# A Minibinder and the Helical Face of a Recombinase Core-Binding Domain

The starting design is a 76-residue minibinder that sits against a mostly helical surface of its target, the core-binding (CB) domain of the probable integrase/recombinase aq_aa09 from Aquifex aeolicus.

Target sequence: MEHFIDTYLYELRKVRDEKTIKKKEYLLKHLQDYSEDLPAFDQSEIFSFYEYLKNKNLKETTIRDILKEVRLFYEWLQ

Starting design: MKLSEFRERFYSLDESADVLKELVLLLLGGFFNPDEYKVFKEGDEVFSKIRGRWISRKEFIEEAVRIYEERLRRLQ

Modelled complex:
Amino acid sequence: MEHFIDTYLYELRKVRDEKTIKKKEYLLKHLQDYSEDLPAFDQSEIFSFYEYLKNKNLKETTIRDILKEVRLFYEWLQ
Amino acid sequence: MKLSEFRERFYSLDESADVLKELVLLLLGGFFNPDEYKVFKEGDEVFSKIRGRWISRKEFIEEAVRIYEERLRRLQ
Repeated sequence: MEHFIDTYLYELRKVRDEKTIKKKEYLLKHLQDYSEDLPAFDQSEIFSFYEYLKNKNLKETTIRDILKEVRLFYEWLQ
Repeated sequence: MKLSEFRERFYSLDESADVLKELVLLLLGGFFNPDEYKVFKEGDEVFSKIRGRWISRKEFIEEAVRIYEERLRRLQ
């Protein structure tokens, strides 16, 4: 997983500023911490990841931002 | 996941419409166009471009349920 995220962020650096990339990297670290392997997000896995984030005592806005960045990353993978 | 379980999971969430929207987008992928819905801070409501109006979180969940049902039929 770390390799795919690093490649994604490398490609984004061509069109995004460093502050934006650092924020995306921070948010995507939650996905890296959740699983070493790239999860196949079926319905059950998505709710499991959500529960994982919920248990980290994160603000709702942070949870939203993480879910958005994970979605954008998976769209890039396709 | 059964349709009834999908519905129950979303109704059991105690989250803002922002989180709910992102979960729906992750679950439904290309069957749900993110540009058709905008979430605004006040009122915990979603604006539906297709309907041209604000819809409640219950209406939004039921819309997601309907799209999920259609997806299940296509996978058979």

The binder's second helix runs across the site, from target Glu60 and Arg64 toward Gln43 and Ile46. Its first helix and neighbouring loops cover target Phe47 and Tyr50, and its third helix reaches Gln43. All structures and binding outcomes here are computed predictions, and none comes from an assay.

Each step makes one mutation in the parent, meaning the best binder so far, and is compared with it.

## Around target Phe47

Binder Phe10, in the first helix, rests on target Phe47. Does F10L hurt binding?

No, it is predicted to help greatly, and this variant becomes the parent. Leu10 still meets Phe47, while binder Met1 gains contact with target Ser44 and binder Leu27 gains a backbone hydrogen bond to target Gln43. The smaller hydrophobic side chain may let this part of the binder settle more closely.

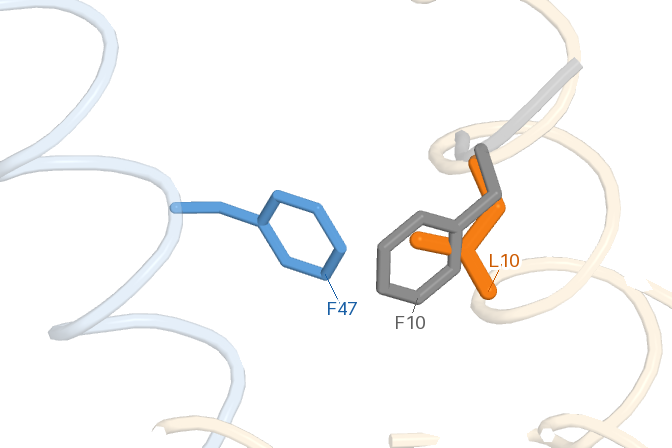
F10L beside target Phe47, with the old side chain in gray, the new one in orange and the target's residues in blue. Each close-up shows one of several predicted models, with close polar atoms joined by dashes; some don't hold up in repeat predictions, and the text doesn't count them.

Binder Arg9 also lies against target Phe47. Is R9L tolerated without loss of affinity?

No, predicted affinity falls sharply, so Arg9 stays. Leu9 touches Phe47, but binder Met1 and Leu10 lose that ring, and Met1 also leaves target Ser44. Binder Leu26 picks up target Leu67, suggesting a shifted fit. Arginine's long side chain may cover the ring in a way that shorter, branched leucine cannot.

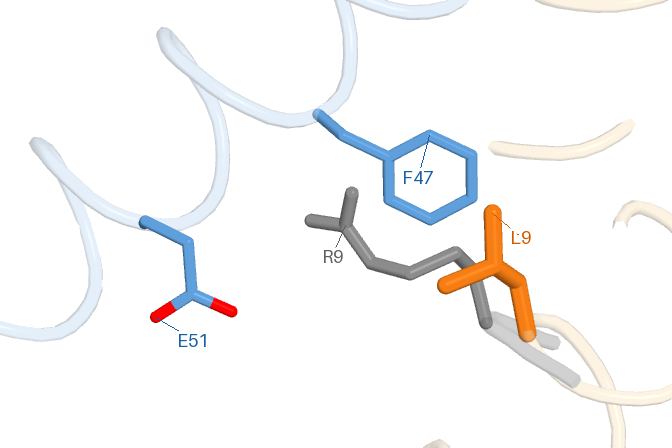
R9L with target Phe47 and Glu51.

In the second helix, binder Leu27 nestles among target Gln43, Ile46 and Phe47, with a backbone hydrogen bond to Gln43. Is binding diminished in the L27K variant?

Yes, modelled binding is greatly diminished, and the parent keeps leucine. Lys27 holds on to Gln43 but loses Ile46 and Phe47. Binder Met1 and Phe6 also leave Gln43, and Met1 leaves target Ser44. A charged side chain is probably a poor match for this hydrophobic patch.

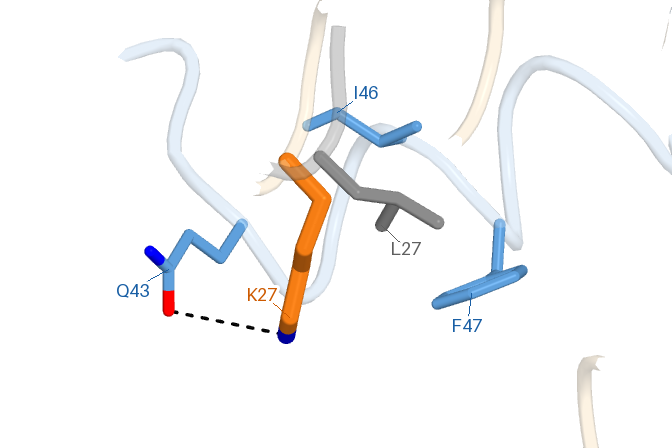
L27K with target Gln43, Ile46 and Phe47.

## Target Lys54 and Gln43

Binder Asp14, in the loop after the first helix, forms a salt bridge with target Lys54. Should you worry that D14G might wreck binding?

No, it seems to leave predicted binding alone, and the parent is retained. Gly14 has no lasting contact with the target. The salt bridge apparently contributes little, as is common for charge pairs exposed to water.

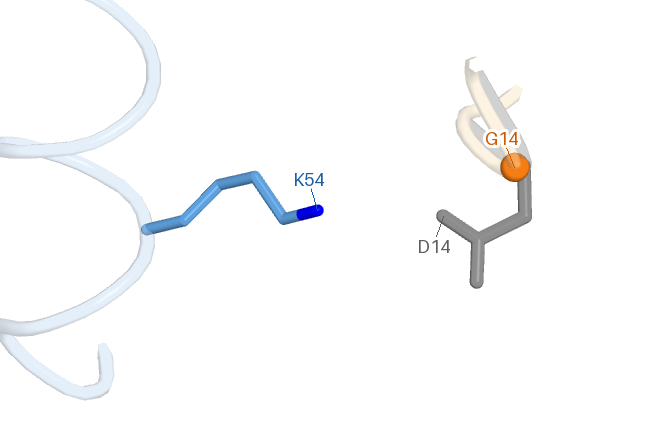
D14G with target Lys54.

Binder Leu27 still contacts target Gln43, Ile46 and Phe47 in the parent. Does L27Y hurt binding?

Yes, it hurts computed binding and is set aside. Tyr27 keeps those partners and the backbone hydrogen bond, yet binder Met1 loses target Gln43 and Ser44, and binder Phe6 loses Gln43. The ring preserves hydrophobic contacts that lysine loses, which may explain the smaller penalty, but its bulk probably displaces its neighbours.

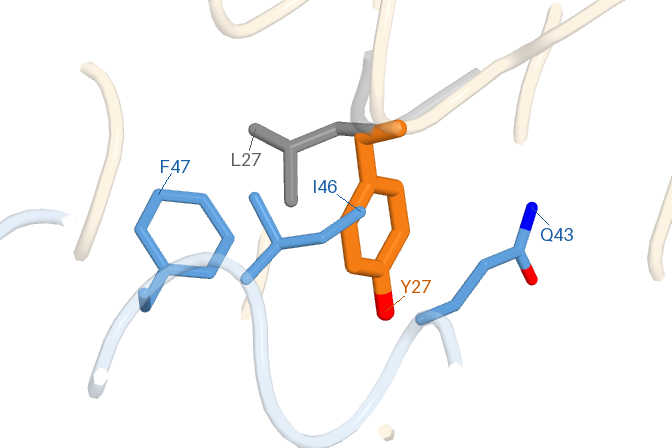
L27Y with target Gln43, Ile46 and Phe47.

At the binder's N-terminus, Met1 lies across target Gln43, Ser44 and Phe47. Is M1E tolerated without loss of affinity?

No, affinity is predicted to drop, so Met1 remains. Glu1 finds no stable partner on the target. Gln43 also loses its backbone hydrogen bond with binder Leu27 and its packing with binder Tyr68. Glutamate likely prefers water to the surface that flexible, nonpolar methionine covers.

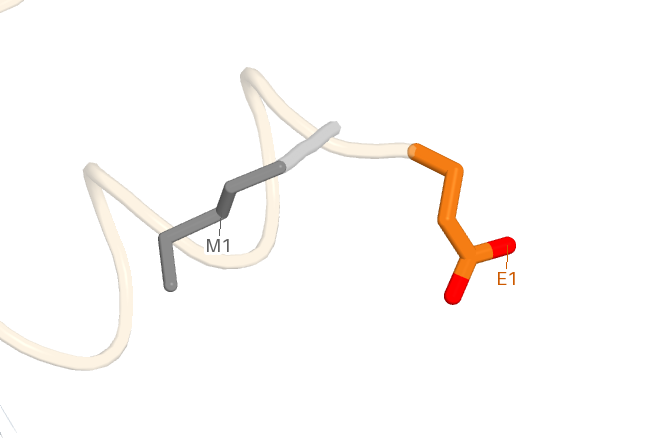
M1E, with the old binder laid onto the new pose and no target residue near enough to draw.

The binder's own Arg71, in its third helix, only grazes target Gln43. Is binding diminished in the R71T variant?

No, it is essentially undiminished in the prediction, and this step leaves the parent as it is. Thr71 makes no consistent target contact, so the glancing touch of arginine appears dispensable.

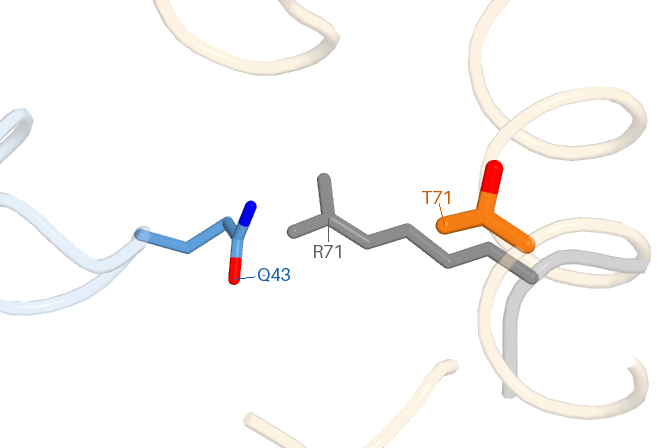
Binder mutation R71T with target Gln43.

## Target Glu60 and Arg71

Binder Ser16, in the loop before the second helix, makes both backbone and side-chain hydrogen bonds to target Glu60. Is there reason to fear that S16Y will spoil binding?

No, modelled binding stays about the same, and the mutation is not carried forward. Tyr16 keeps the backbone bond and leans against Glu60 in place of the side-chain bond. Either the exchange is roughly even or serine's hydroxyl matters little.

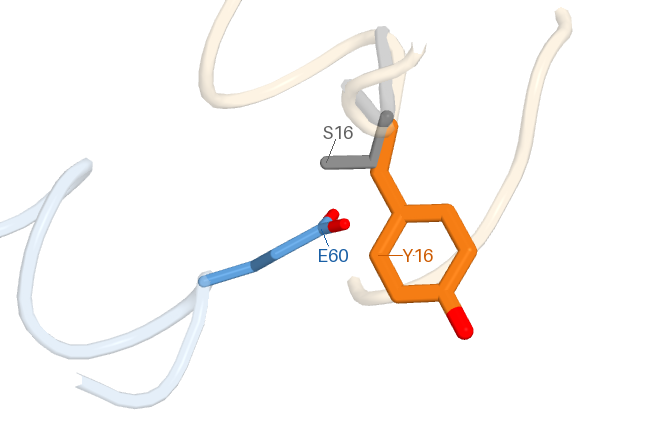
S16Y with target Glu60.

Binder Leu25, on the second helix, presses against target Arg71. Does L25A hurt binding?

No, it helps predicted binding, and L25A joins F10L in the parent. Ala25 hardly reaches Arg71, so added contact does not explain the gain. Alanine favors helices, and its small size may also leave the target's arginine more room.

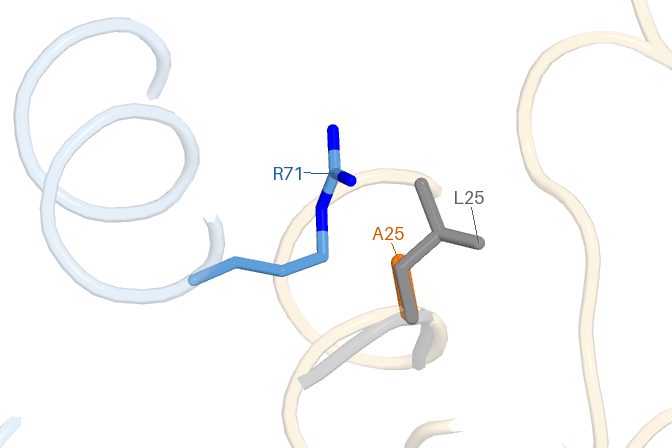
L25A with target Arg71.

Binder Glu15, a loop residue, lies against target Tyr50 and hydrogen-bonds to it, close to target Glu60. Is E15A tolerated without loss of affinity?

Yes, and computed affinity even improves, so E15A enters the parent. Ala15 only brushes Tyr50 and Glu60, while binder Val19 gains packing against target Tyr50 and Ile63. Relieving repulsion between the two glutamates plausibly outweighs the lost hydrogen bond.

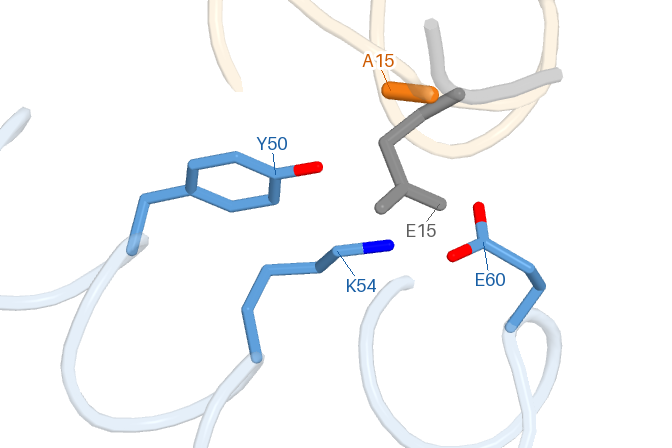
E15A with target Tyr50, Lys54 and Glu60.

Binder Ala25 now makes only faint contact with target Arg71. Is binding diminished in the A25E variant?

Yes, it is predicted to weaken, and alanine stays. Glu25 forms a salt bridge with Arg71, but that apparently does not repay the cost of a larger, charged side chain. Binder Glu22 already pairs with this arginine in the parent. With both leucine and glutamate ranking below alanine, position 25 seems to prefer something small.

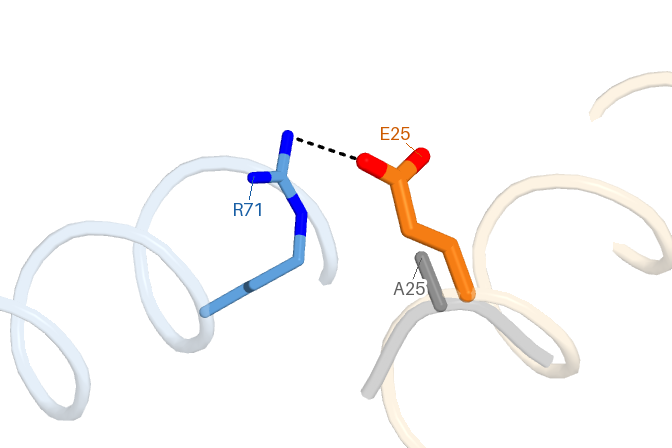
A25E with target Arg71.

Binder Leu26, in the second helix, sits among target Phe41, Ile46, Val70 and Arg71. Should you worry that R at this position, the mutation L26R, might wreck binding?

Yes, binding is predicted to worsen, so Leu26 is kept. Arg26 hydrogen-bonds to the backbone of target Phe41, makes a backbone hydrogen bond with Gln43, and touches Gln43, Ile46 and Tyr74, but gives up packing with Phe41, Val70 and Arg71. Binder Met1 and Phe6 leave target Gln43, and Met1 leaves Ser44. Farther away, binder Asp14 gains bonds to target Tyr50 and Lys54, and binder Ala15 settles on Tyr50. The binder seems to shift, trading a hydrophobic fit for less useful polar contacts.

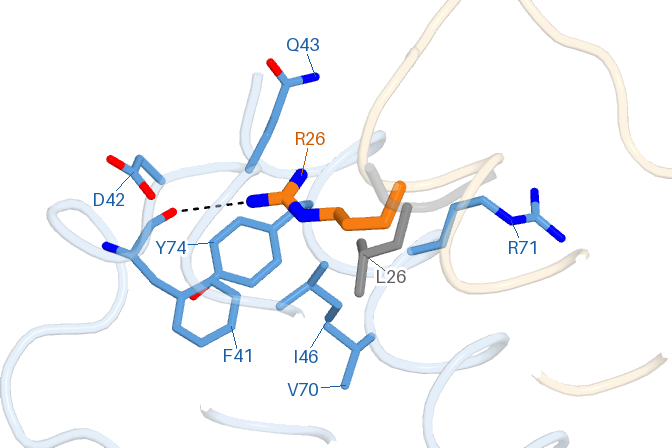
L26R with target Phe41, Asp42, Gln43, Ile46, Val70, Arg71 and Tyr74.

## The binder's loops

Binder Phe32 lies in a loop after the second helix and has no regular contact with the target. Does F32Y hurt binding?

Yes, it hurts modelled binding, and phenylalanine remains. Tyr32 does not engage the target either, so the contacts leave this result unexplained. An effect of the added hydroxyl on the binder's own fold is one possibility.

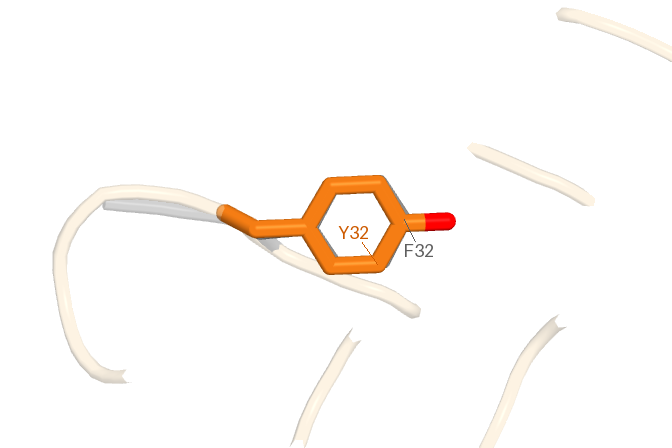
F32Y, with no target residue close enough to draw.

In the current parent, binder Asp14 makes a backbone hydrogen bond with target Lys54. Is D14Y tolerated without loss of affinity?

Yes, with predicted affinity about unchanged, and the parent stands. Tyr14 just skims Lys54, while binder Glu22 gains contact with target Arg64. Together with the earlier glycine step, this suggests that position 14 is largely indifferent to side-chain size.

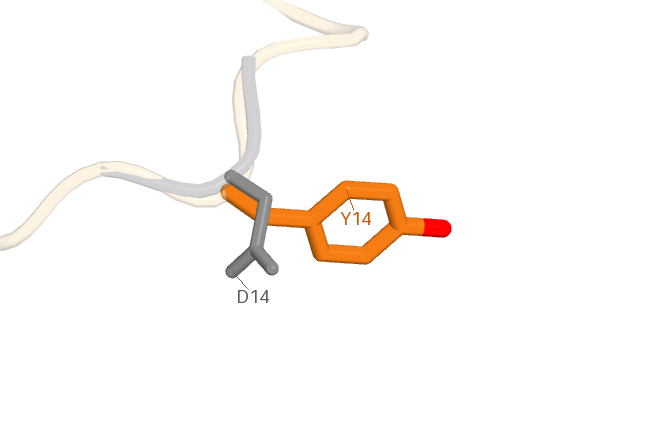
D14Y, with no target residue within drawing range.

Binder Lys38 occupies a loop and has no persistent target partner. Is binding diminished in the K38R variant?

No, computed binding is much the same, and Lys38 is retained. Arg38 also lacks a target partner. Exchanging one positive side chain for another outside the interface probably changes little.

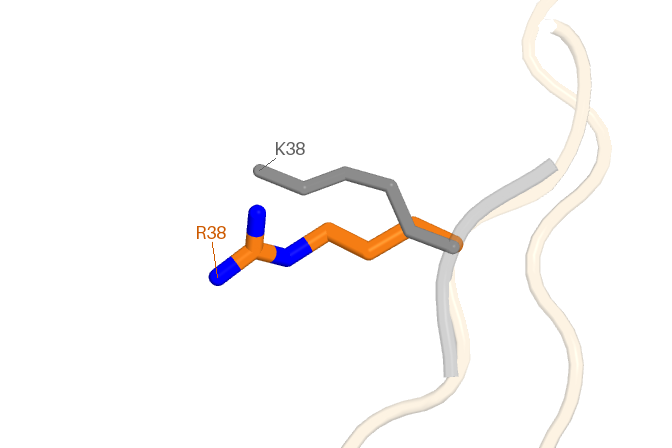
K38R, with no target residue near enough to show.

Binder Gly30, just beyond the second helix, makes no sustained contact with the target. Should you be concerned that G30L might ruin binding?

No, the prediction shows little change, and the parent keeps glycine. Leu30 lightly touches target Gln78, presumably too marginal a contact to matter.

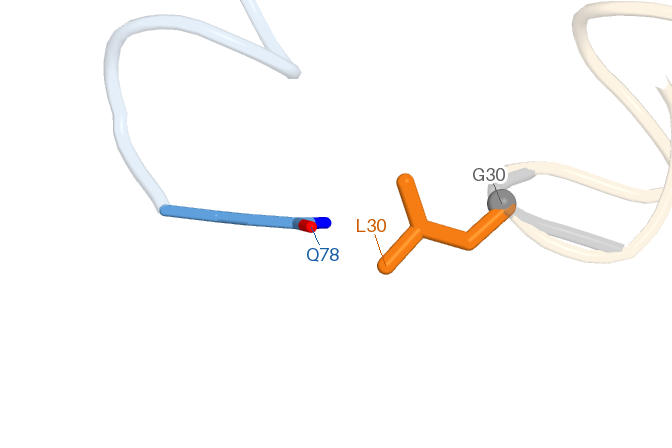
G30L with target Gln78.

## The whole interface

The best design in the series is F10L+L25A+E15A. It is predicted to bind far better than the starting design, and its interface is modelled with confidence.

Final design: MKLSEFRERLYSLDASADVLKELVALLLGGFFNPDEYKVFKEGDEVFSKIRGRWISRKEFIEEAVRIYEERLRRLQ

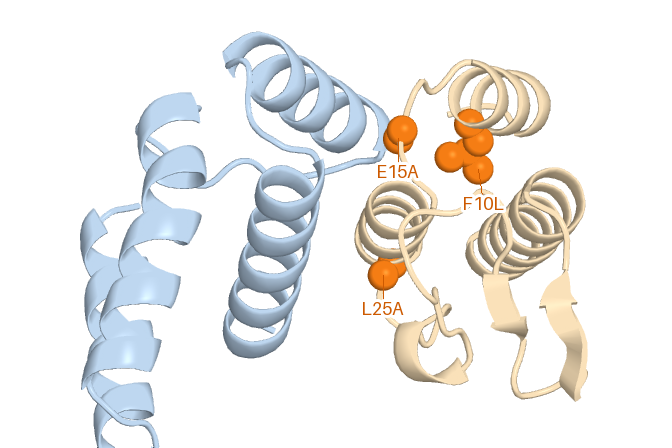
The final complex, with the target in pale blue, the binder in pale orange and the side chains that differ from the start as orange spheres.

The predictions favor a binder that covers target Phe41, Ile46, Phe47 and Val70 with well-fitted aliphatic side chains: methionine at binder position 1 and leucine at 10, 26 and 27. They also favor arginine over leucine at position 9, against Phe47. Binder Leu13, Val19 and Leu23 extend the packing over target Tyr50, Ile63 and Leu67, while binder Asp18 and Glu22 pair with target Arg64 and Arg71, although no step tests these positions.

Alanine is favored at binder positions 15 and 25, beside target Glu60 and Arg71 respectively. Positions 14, 16, 30, 38 and 71 accept the substitutions tried with little predicted effect. The predictions argue against charged replacements at 1, 26 and 27, aromatic bulk at 10 and 27, glutamate at 15 and 25, and tyrosine at 32. On this surface, they favor preserving the hydrophobic fit over adding a salt bridge or hydrogen bond.